The target is an aspartyl-phosphate phosphatase of the Spo0E family, from Bacillaceae.

Target sequence: MTTGTSLEIQIEQLRKKMYHAYENNESYDHIIKISQKLDDLLNKLDNLKKTHKLNEKSGGRLYR

Starting minibinder sequence: SNMTKRDAKKAKKSMRKRAKKIGDPKAIMFFRLIIKIGNLLLGLPPDDGDGDADADADAEAPDDVVMLVNIAMAFLNKFAAQ

All structures and binding outcomes described here are computed predictions, not measurements.

## Round 1: position 26

Tyrosine in place of the binder's Lys26 is predicted to be damaging. The lysine, on helix 2, forms a salt bridge with target Asp29 and rests against Ile32. Tyrosine cannot supply that charge, but the variant yields no reliable model of the complex, so the cause is uncertain. The starting design remains the current lead.

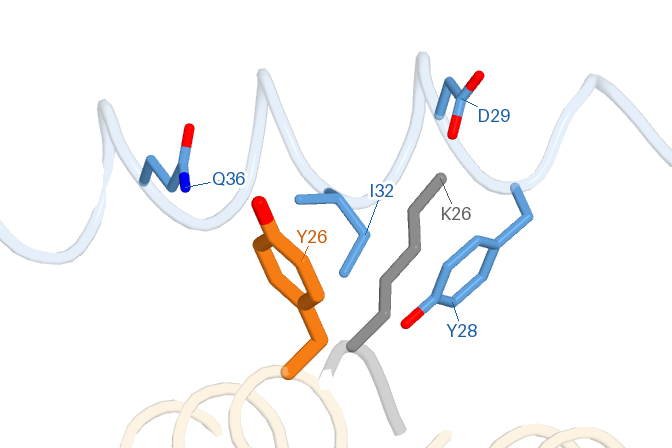
Tyrosine (orange) in place of Lys26 (gray), with target Tyr28, Asp29, Ile32 and Gln36 in blue. Throughout, dashed lines are the polar contacts of just the one model drawn; a bond that most other predictions lack is treated as absent in the text.

## Round 2: positions 33 and 37

Alanine in place of Leu33, together with arginine in place of Ile37, is predicted to be damaging. In the current lead, Leu33 lies against target Ser35 and Asp39, and Ile37 against target Leu38 and Leu42. The variant cannot be placed on the target with confidence. Shortening one side chain and bringing a charge toward two leucines could each weaken the packing.

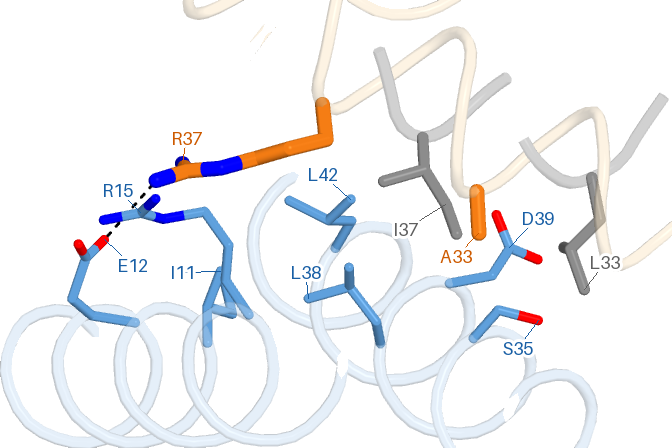
Alanine in place of Leu33 and arginine in place of Ile37, with target Arg15, Ser35, Leu38, Asp39 and Leu42.

## Round 3: positions 30 and 68

This round puts histidine in place of Phe30 and arginine in place of Leu68, a pairing predicted to be damaging. Phe30 ordinarily meets target Ile31, Ile32 and Ser35, while Leu68, on helix 3, meets target Tyr19. Both replacements make hydrophobic positions more polar, a plausible cost, although no dependable bound structure emerges to confirm it.

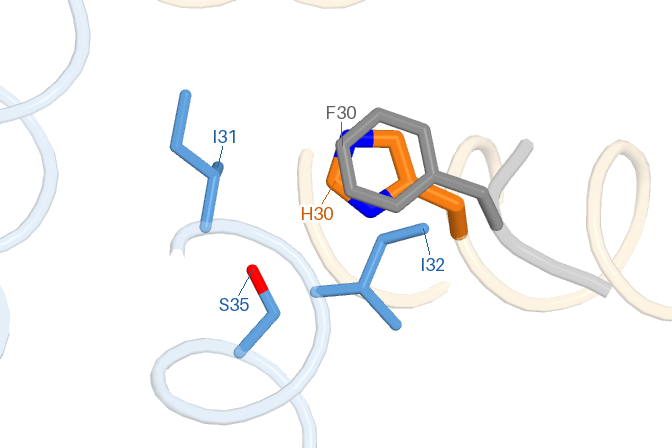
Histidine in place of Phe30, with target Ile31, Ile32 and Ser35.

## Round 4: positions 33 and 78

Threonine in place of Leu33 and histidine in place of Lys78 are together predicted to be advantageous, and both enter the current lead. Each keeps its target partners: Ser35 and Asp39 for Thr33, and Tyr28 for His78. Elsewhere, binder Ile37 reaches target Arg15, binder Leu40 leaves target Leu42, and the hydrogen bond from binder Asp64 to target Tyr19 gives way to a backbone one. Threonine may suit its polar neighbours better than leucine does, but neither replacement can be credited separately.

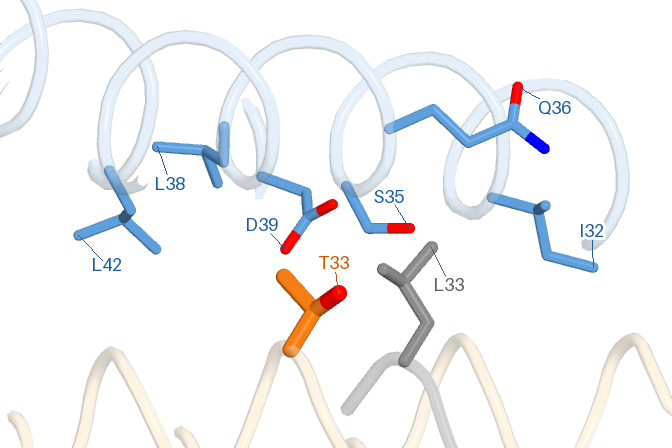
Threonine in place of Leu33, with target Ser35, Leu38 and Asp39.

## Round 5: positions 41 and 75

With aspartate in place of Leu41 and tryptophan in place of Phe75, the change is predicted to be severely damaging. Asp41 trades packing against target Arg15 for a salt bridge, and Trp75 keeps target Tyr28 and Ile32 but loses Ile31. Binder Ile37 also parts from target Leu38, and binder Asp64 loses its backbone hydrogen bond. The new charge pair apparently cannot repay these losses.

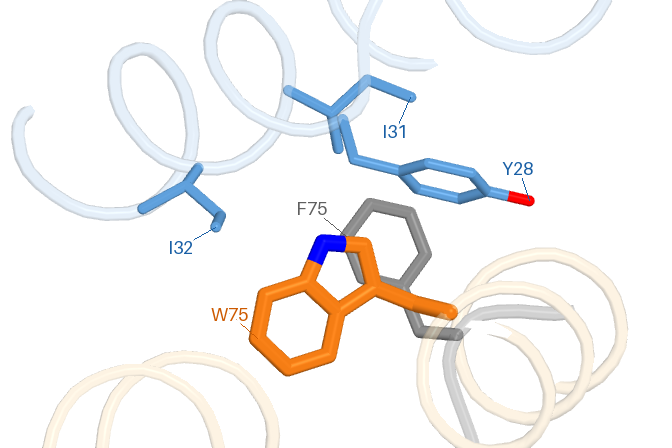
Tryptophan in place of Phe75, with target Tyr28, Ile31 and Ile32.

## Round 6: positions 31 and 37

Isoleucine in place of Phe31, combined with leucine in place of Ile37, is predicted to be strongly advantageous, and the pair is carried forward. Binder position 31 has no lasting contact with the target in either form. Leu37 retains target Leu38 and Leu42 while giving up Arg15, and binder Phe75 loses target Ile31. These contacts do not explain the gain, though leucine's greater preference for helices might contribute.

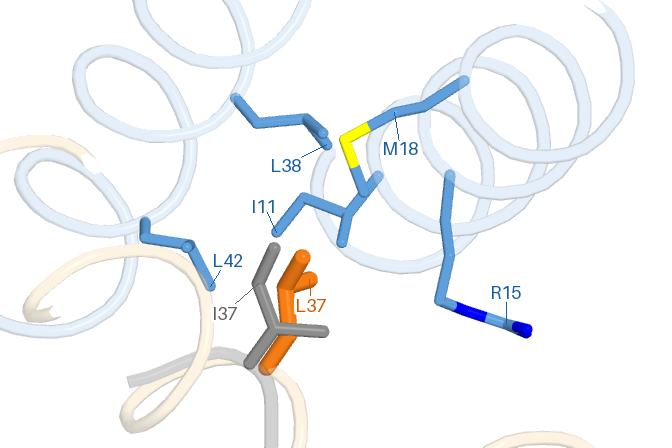
Leucine in place of Ile37, with target Arg15, Leu38 and Leu42.

## Round 7: positions 68 and 79

Glutamate in place of Leu68 and methionine in place of Phe79 are predicted to be tolerated, leaving the current lead unchanged. Glu68 still lies against target Tyr19 and adds a hydrogen bond to it, while binder Asp64 gains a salt bridge to target Lys16. Met79 loses the phenylalanine's glancing contact with target Ile32. The new polar interactions may only offset the cost of drawing charged groups out of water.

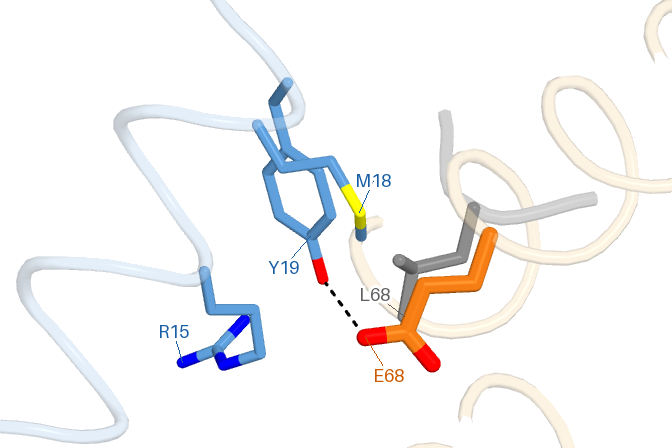
Glutamate in place of Leu68, with target Arg15, Met18 and Tyr19.

## Round 8: position 36

Tyrosine in place of Lys36 is predicted to be damaging. The lysine forms a salt bridge with target Asp39, lies along Leu42 and hydrogen-bonds to Asn43. Tyrosine keeps the contact with target Leu42 and hydrogen-bonds to its backbone, which seems a poor exchange for the lysine's polar interactions.

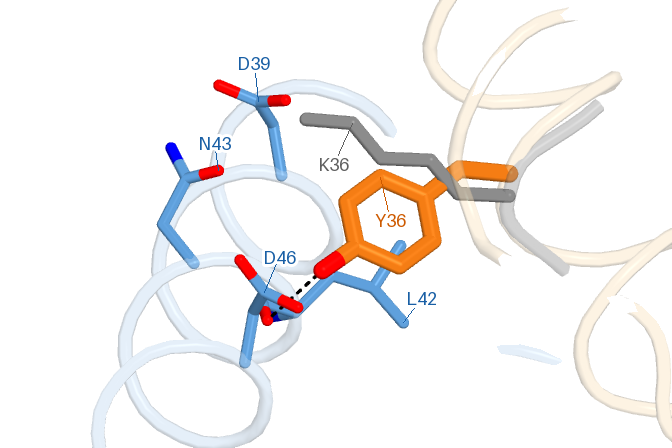
Tyrosine in place of Lys36, with target Asp39, Leu42, Asn43 and Asp46.

## Round 9: positions 30 and 40

Here tyrosine in place of Phe30 accompanies phenylalanine in place of Leu40, and the result is predicted to be severely damaging. Tyr30 keeps target Ile31 and Ser35, while Phe40 adds target Glu8, Ile11 and Leu42 to the existing contact with Leu45. Meanwhile, binder Leu37 shifts from target Leu38 to Arg15. The larger ring at position 40 may disturb the seating of helix 2, or the hydroxyl at position 30 may be poorly accommodated.

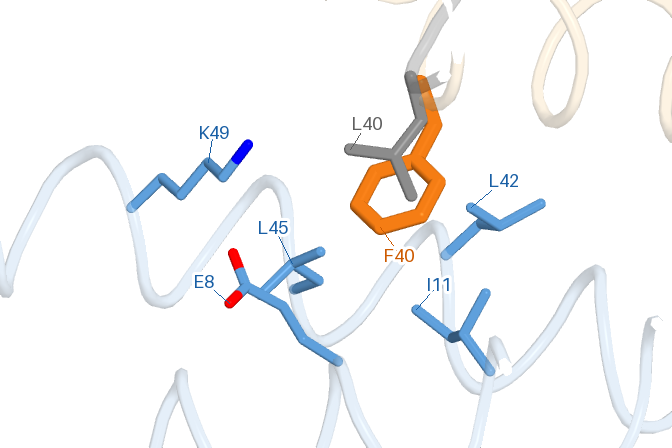
Phenylalanine in place of Leu40, with target Glu8, Ile11, Leu42 and Leu45.

## Round 10: positions 34 and 74

Phenylalanine in place of both Ile34 and Ala74 is predicted to be severely damaging. Phe34 still meets target Met18, Phe74 extends from target Tyr22 to Tyr28, and binder Phe75 regains target Ile31. No lost contact accounts for the result. One possibility is that the rings crowd spaces suited to smaller side chains.

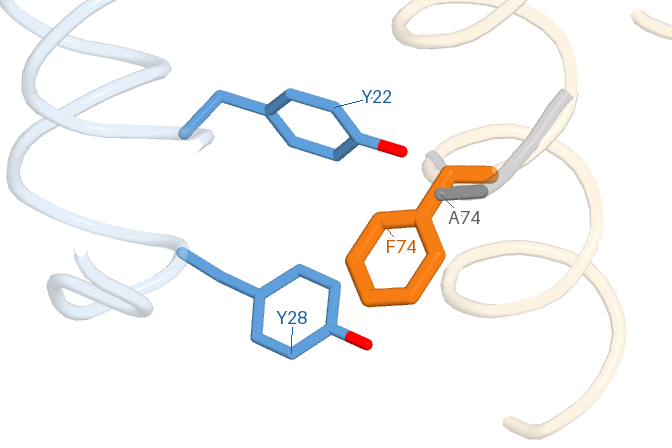
Phenylalanine in place of Ala74, with target Tyr22 and Tyr28.

## Round 11: position 38

Isoleucine in place of the binder's Gly38 is predicted to be advantageous and joins the current lead. Neither residue makes a persistent contact with the target, so the benefit is probably indirect. Glycine is flexible and favors helices poorly, and isoleucine may steady helix 2 or improve packing within the binder.

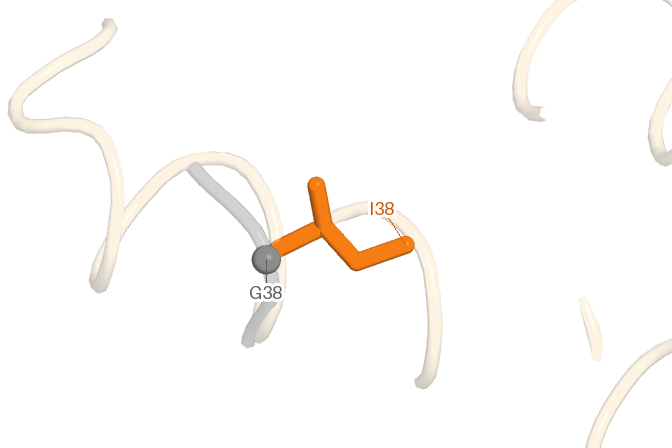
Isoleucine in place of Gly38, with no target residue near enough to be drawn.

## Round 12: position 26

Leucine in place of Lys26 is predicted to be tolerated but is not retained. In the current lead, the lysine only grazes target Ile32 and no longer forms its original salt bridge. Leucine likewise just brushes target Ile32 and Gln36, suggesting that this position now contributes little to the interface.

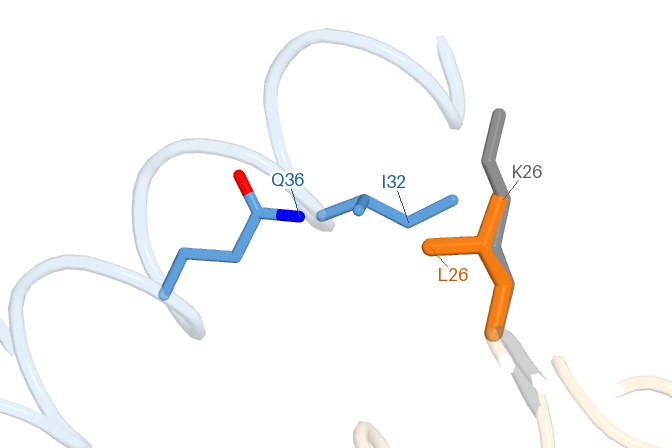
Leucine in place of Lys26, with target Ile32 and Gln36.

## Round 13: positions 37 and 68

Introducing glutamate in place of Leu37 and lysine in place of Leu68 is predicted to be severely damaging. Glu37 keeps target Leu38 and Leu42 and forms a salt bridge with Arg15, while binder Asp64 loses its own bridge to that arginine. Lys68 stays on target Tyr19 but brings a positive charge close to Arg15. Binder Lys36 and Leu40 also lose their packing. Charge repulsion and a carboxylate among leucines are both plausible causes.

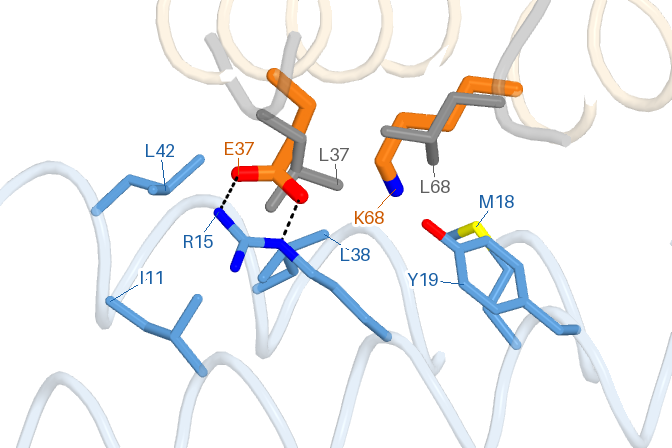
Glutamate in place of Leu37 and lysine in place of Leu68, with target Arg15, Tyr19, Leu38 and Leu42.

## Round 14: positions 33 and 79

Leucine in place of Thr33, alongside valine in place of Phe79, is predicted to be damaging. Leucine preserves the contacts with target Ser35, Leu38 and Asp39, but lacks the hydrogen bond that threonine now makes to Asp39. Valine falls short of target Ile32, and binder Ile34 and Leu40 lose target Met18 and Leu45, respectively. This agrees with round 4 in suggesting a preference for threonine, though again a second replacement is involved.

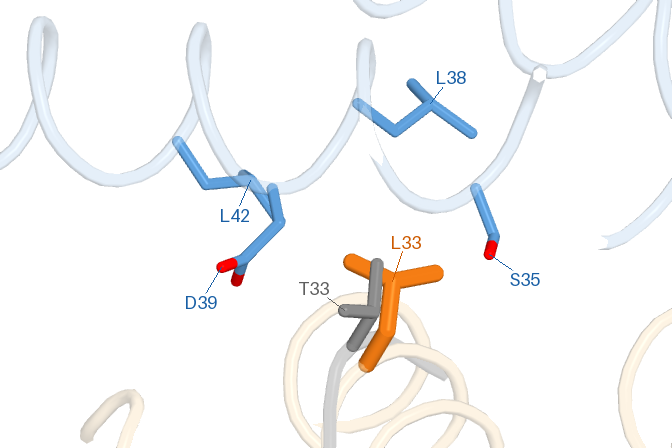
Leucine in place of Thr33, with target Ser35, Leu38, Asp39 and Leu42.

## Round 15: positions 41 and 67

Tyrosine in place of Leu41 and valine in place of Met67 are jointly predicted to be damaging. Tyr41 remains against target Arg15 and adds a hydrogen bond to it. Methionine spans target Tyr19, Tyr22 and Glu23, whereas the shorter valine reaches only Tyr19. Binder Lys36, Leu37 and Leu40 also give up some packing, and these losses probably outweigh the new bond.

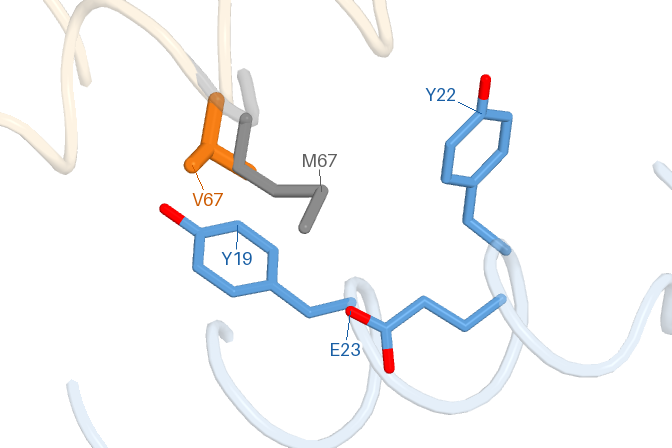
Valine in place of Met67, with target Tyr19, Tyr22 and Glu23.

## Round 16: positions 36 and 75

The combination of phenylalanine in place of Lys36 and leucine in place of Phe75 is predicted to be tolerated, and the current lead stands. Phe36 forgoes the polar bonds to target Asp39 and Asn43 and rests on Leu42 and Asp46. Leu75 maintains the contacts with target Tyr28, Ile31 and Ile32. The lysine's salt bridge thus appears dispensable in this setting, so its loss may not wholly explain round 8.

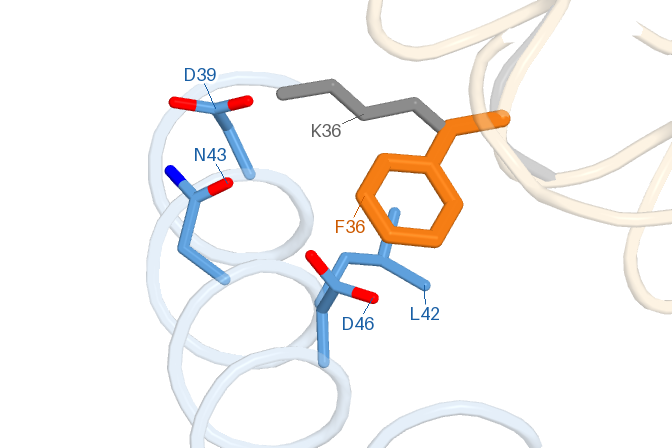
Phenylalanine in place of Lys36, with target Asp39, Leu42, Asn43 and Asp46.

## Round 17: positions 36 and 67

Tyrosine in place of both Lys36 and Met67 is predicted to be severely damaging. Tyr36 again exchanges the bonds to target Asp39 and Asn43 for one to the backbone of Leu42. Tyr67 keeps methionine's partners and adds a hydrogen bond to target Glu23. Target Asp39 gains a salt bridge from binder Arg32 but loses its hydrogen bond from binder Thr33. The penalty exceeds that of Tyr36 alone, which may implicate Tyr67, although the current lead has changed since round 8.

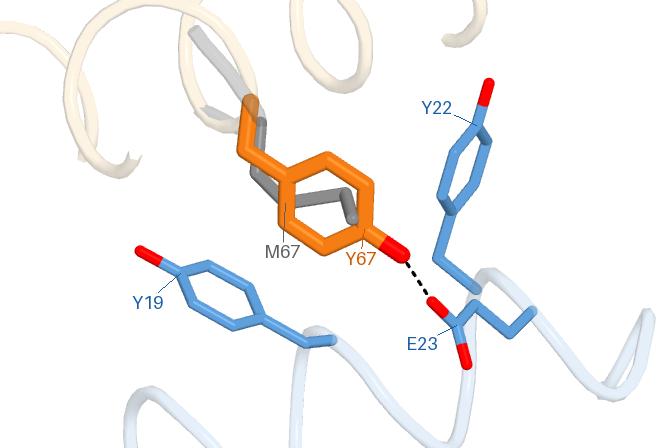
Tyrosine in place of Met67, with target Tyr19, Tyr22 and Glu23.

## The resulting design and the target's preferences

The best design overall is the lead from round 11, predicted to be far better than the start. It carries isoleucine in place of Phe31, threonine in place of Leu33, leucine in place of Ile37, isoleucine in place of Gly38 and histidine in place of Lys78, and its interface is modelled with confidence.

Final sequence: SNMTKRDAKKAKKSMRKRAKKIGDPKAIMFIRTIIKLINLLLGLPPDDGDGDADADADAEAPDDVVMLVNIAMAFLNHFAAQ

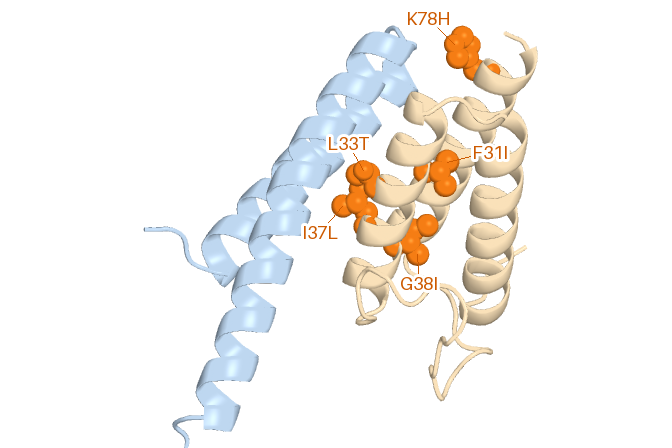
The whole final complex, with the target in pale blue, the binder in pale orange and the side chains that differ from the start as orange spheres.

The predictions favor a mostly hydrophobic face built from two binder helices. On helix 2, they favor Phe30 against target Ile31 and Ser35, followed by medium aliphatic side chains: Ile34 on target Met18, Leu37 on target Leu38 and Leu42, Leu40 on target Leu45, and Leu41 along target Arg15. The small, polar Thr33 and the positive Lys36 engage target Asp39. At binder position 36, phenylalanine is tolerated alongside Leu75, whereas tyrosine is disfavored. Away from direct contact, isoleucine is preferred to glycine at binder position 38.

On helix 3, the favored design sets the acidic Asp64 against target Arg15 and Tyr19. Its flexible Met67, aliphatic Leu68 and Ile71, and small Ala74 cover target Tyr19 and Tyr22, with glutamate at position 68 tolerated in one pairing. The rings of binder Phe75, His78 and Phe79 cover the patch formed by target Tyr28, Ile31 and Ile32.

The predictions disfavor designs with a charge at binder position 37 or 41, a positive residue at 68, a shorter side chain at 67, histidine at 30, or added aromatic bulk at 30, 34, 40, 41, 67, 74 or 75, although each of these cautions rests on paired replacements. Overall, they favor moderately sized side chains that preserve the existing packing over larger or charged ones that merely add contacts.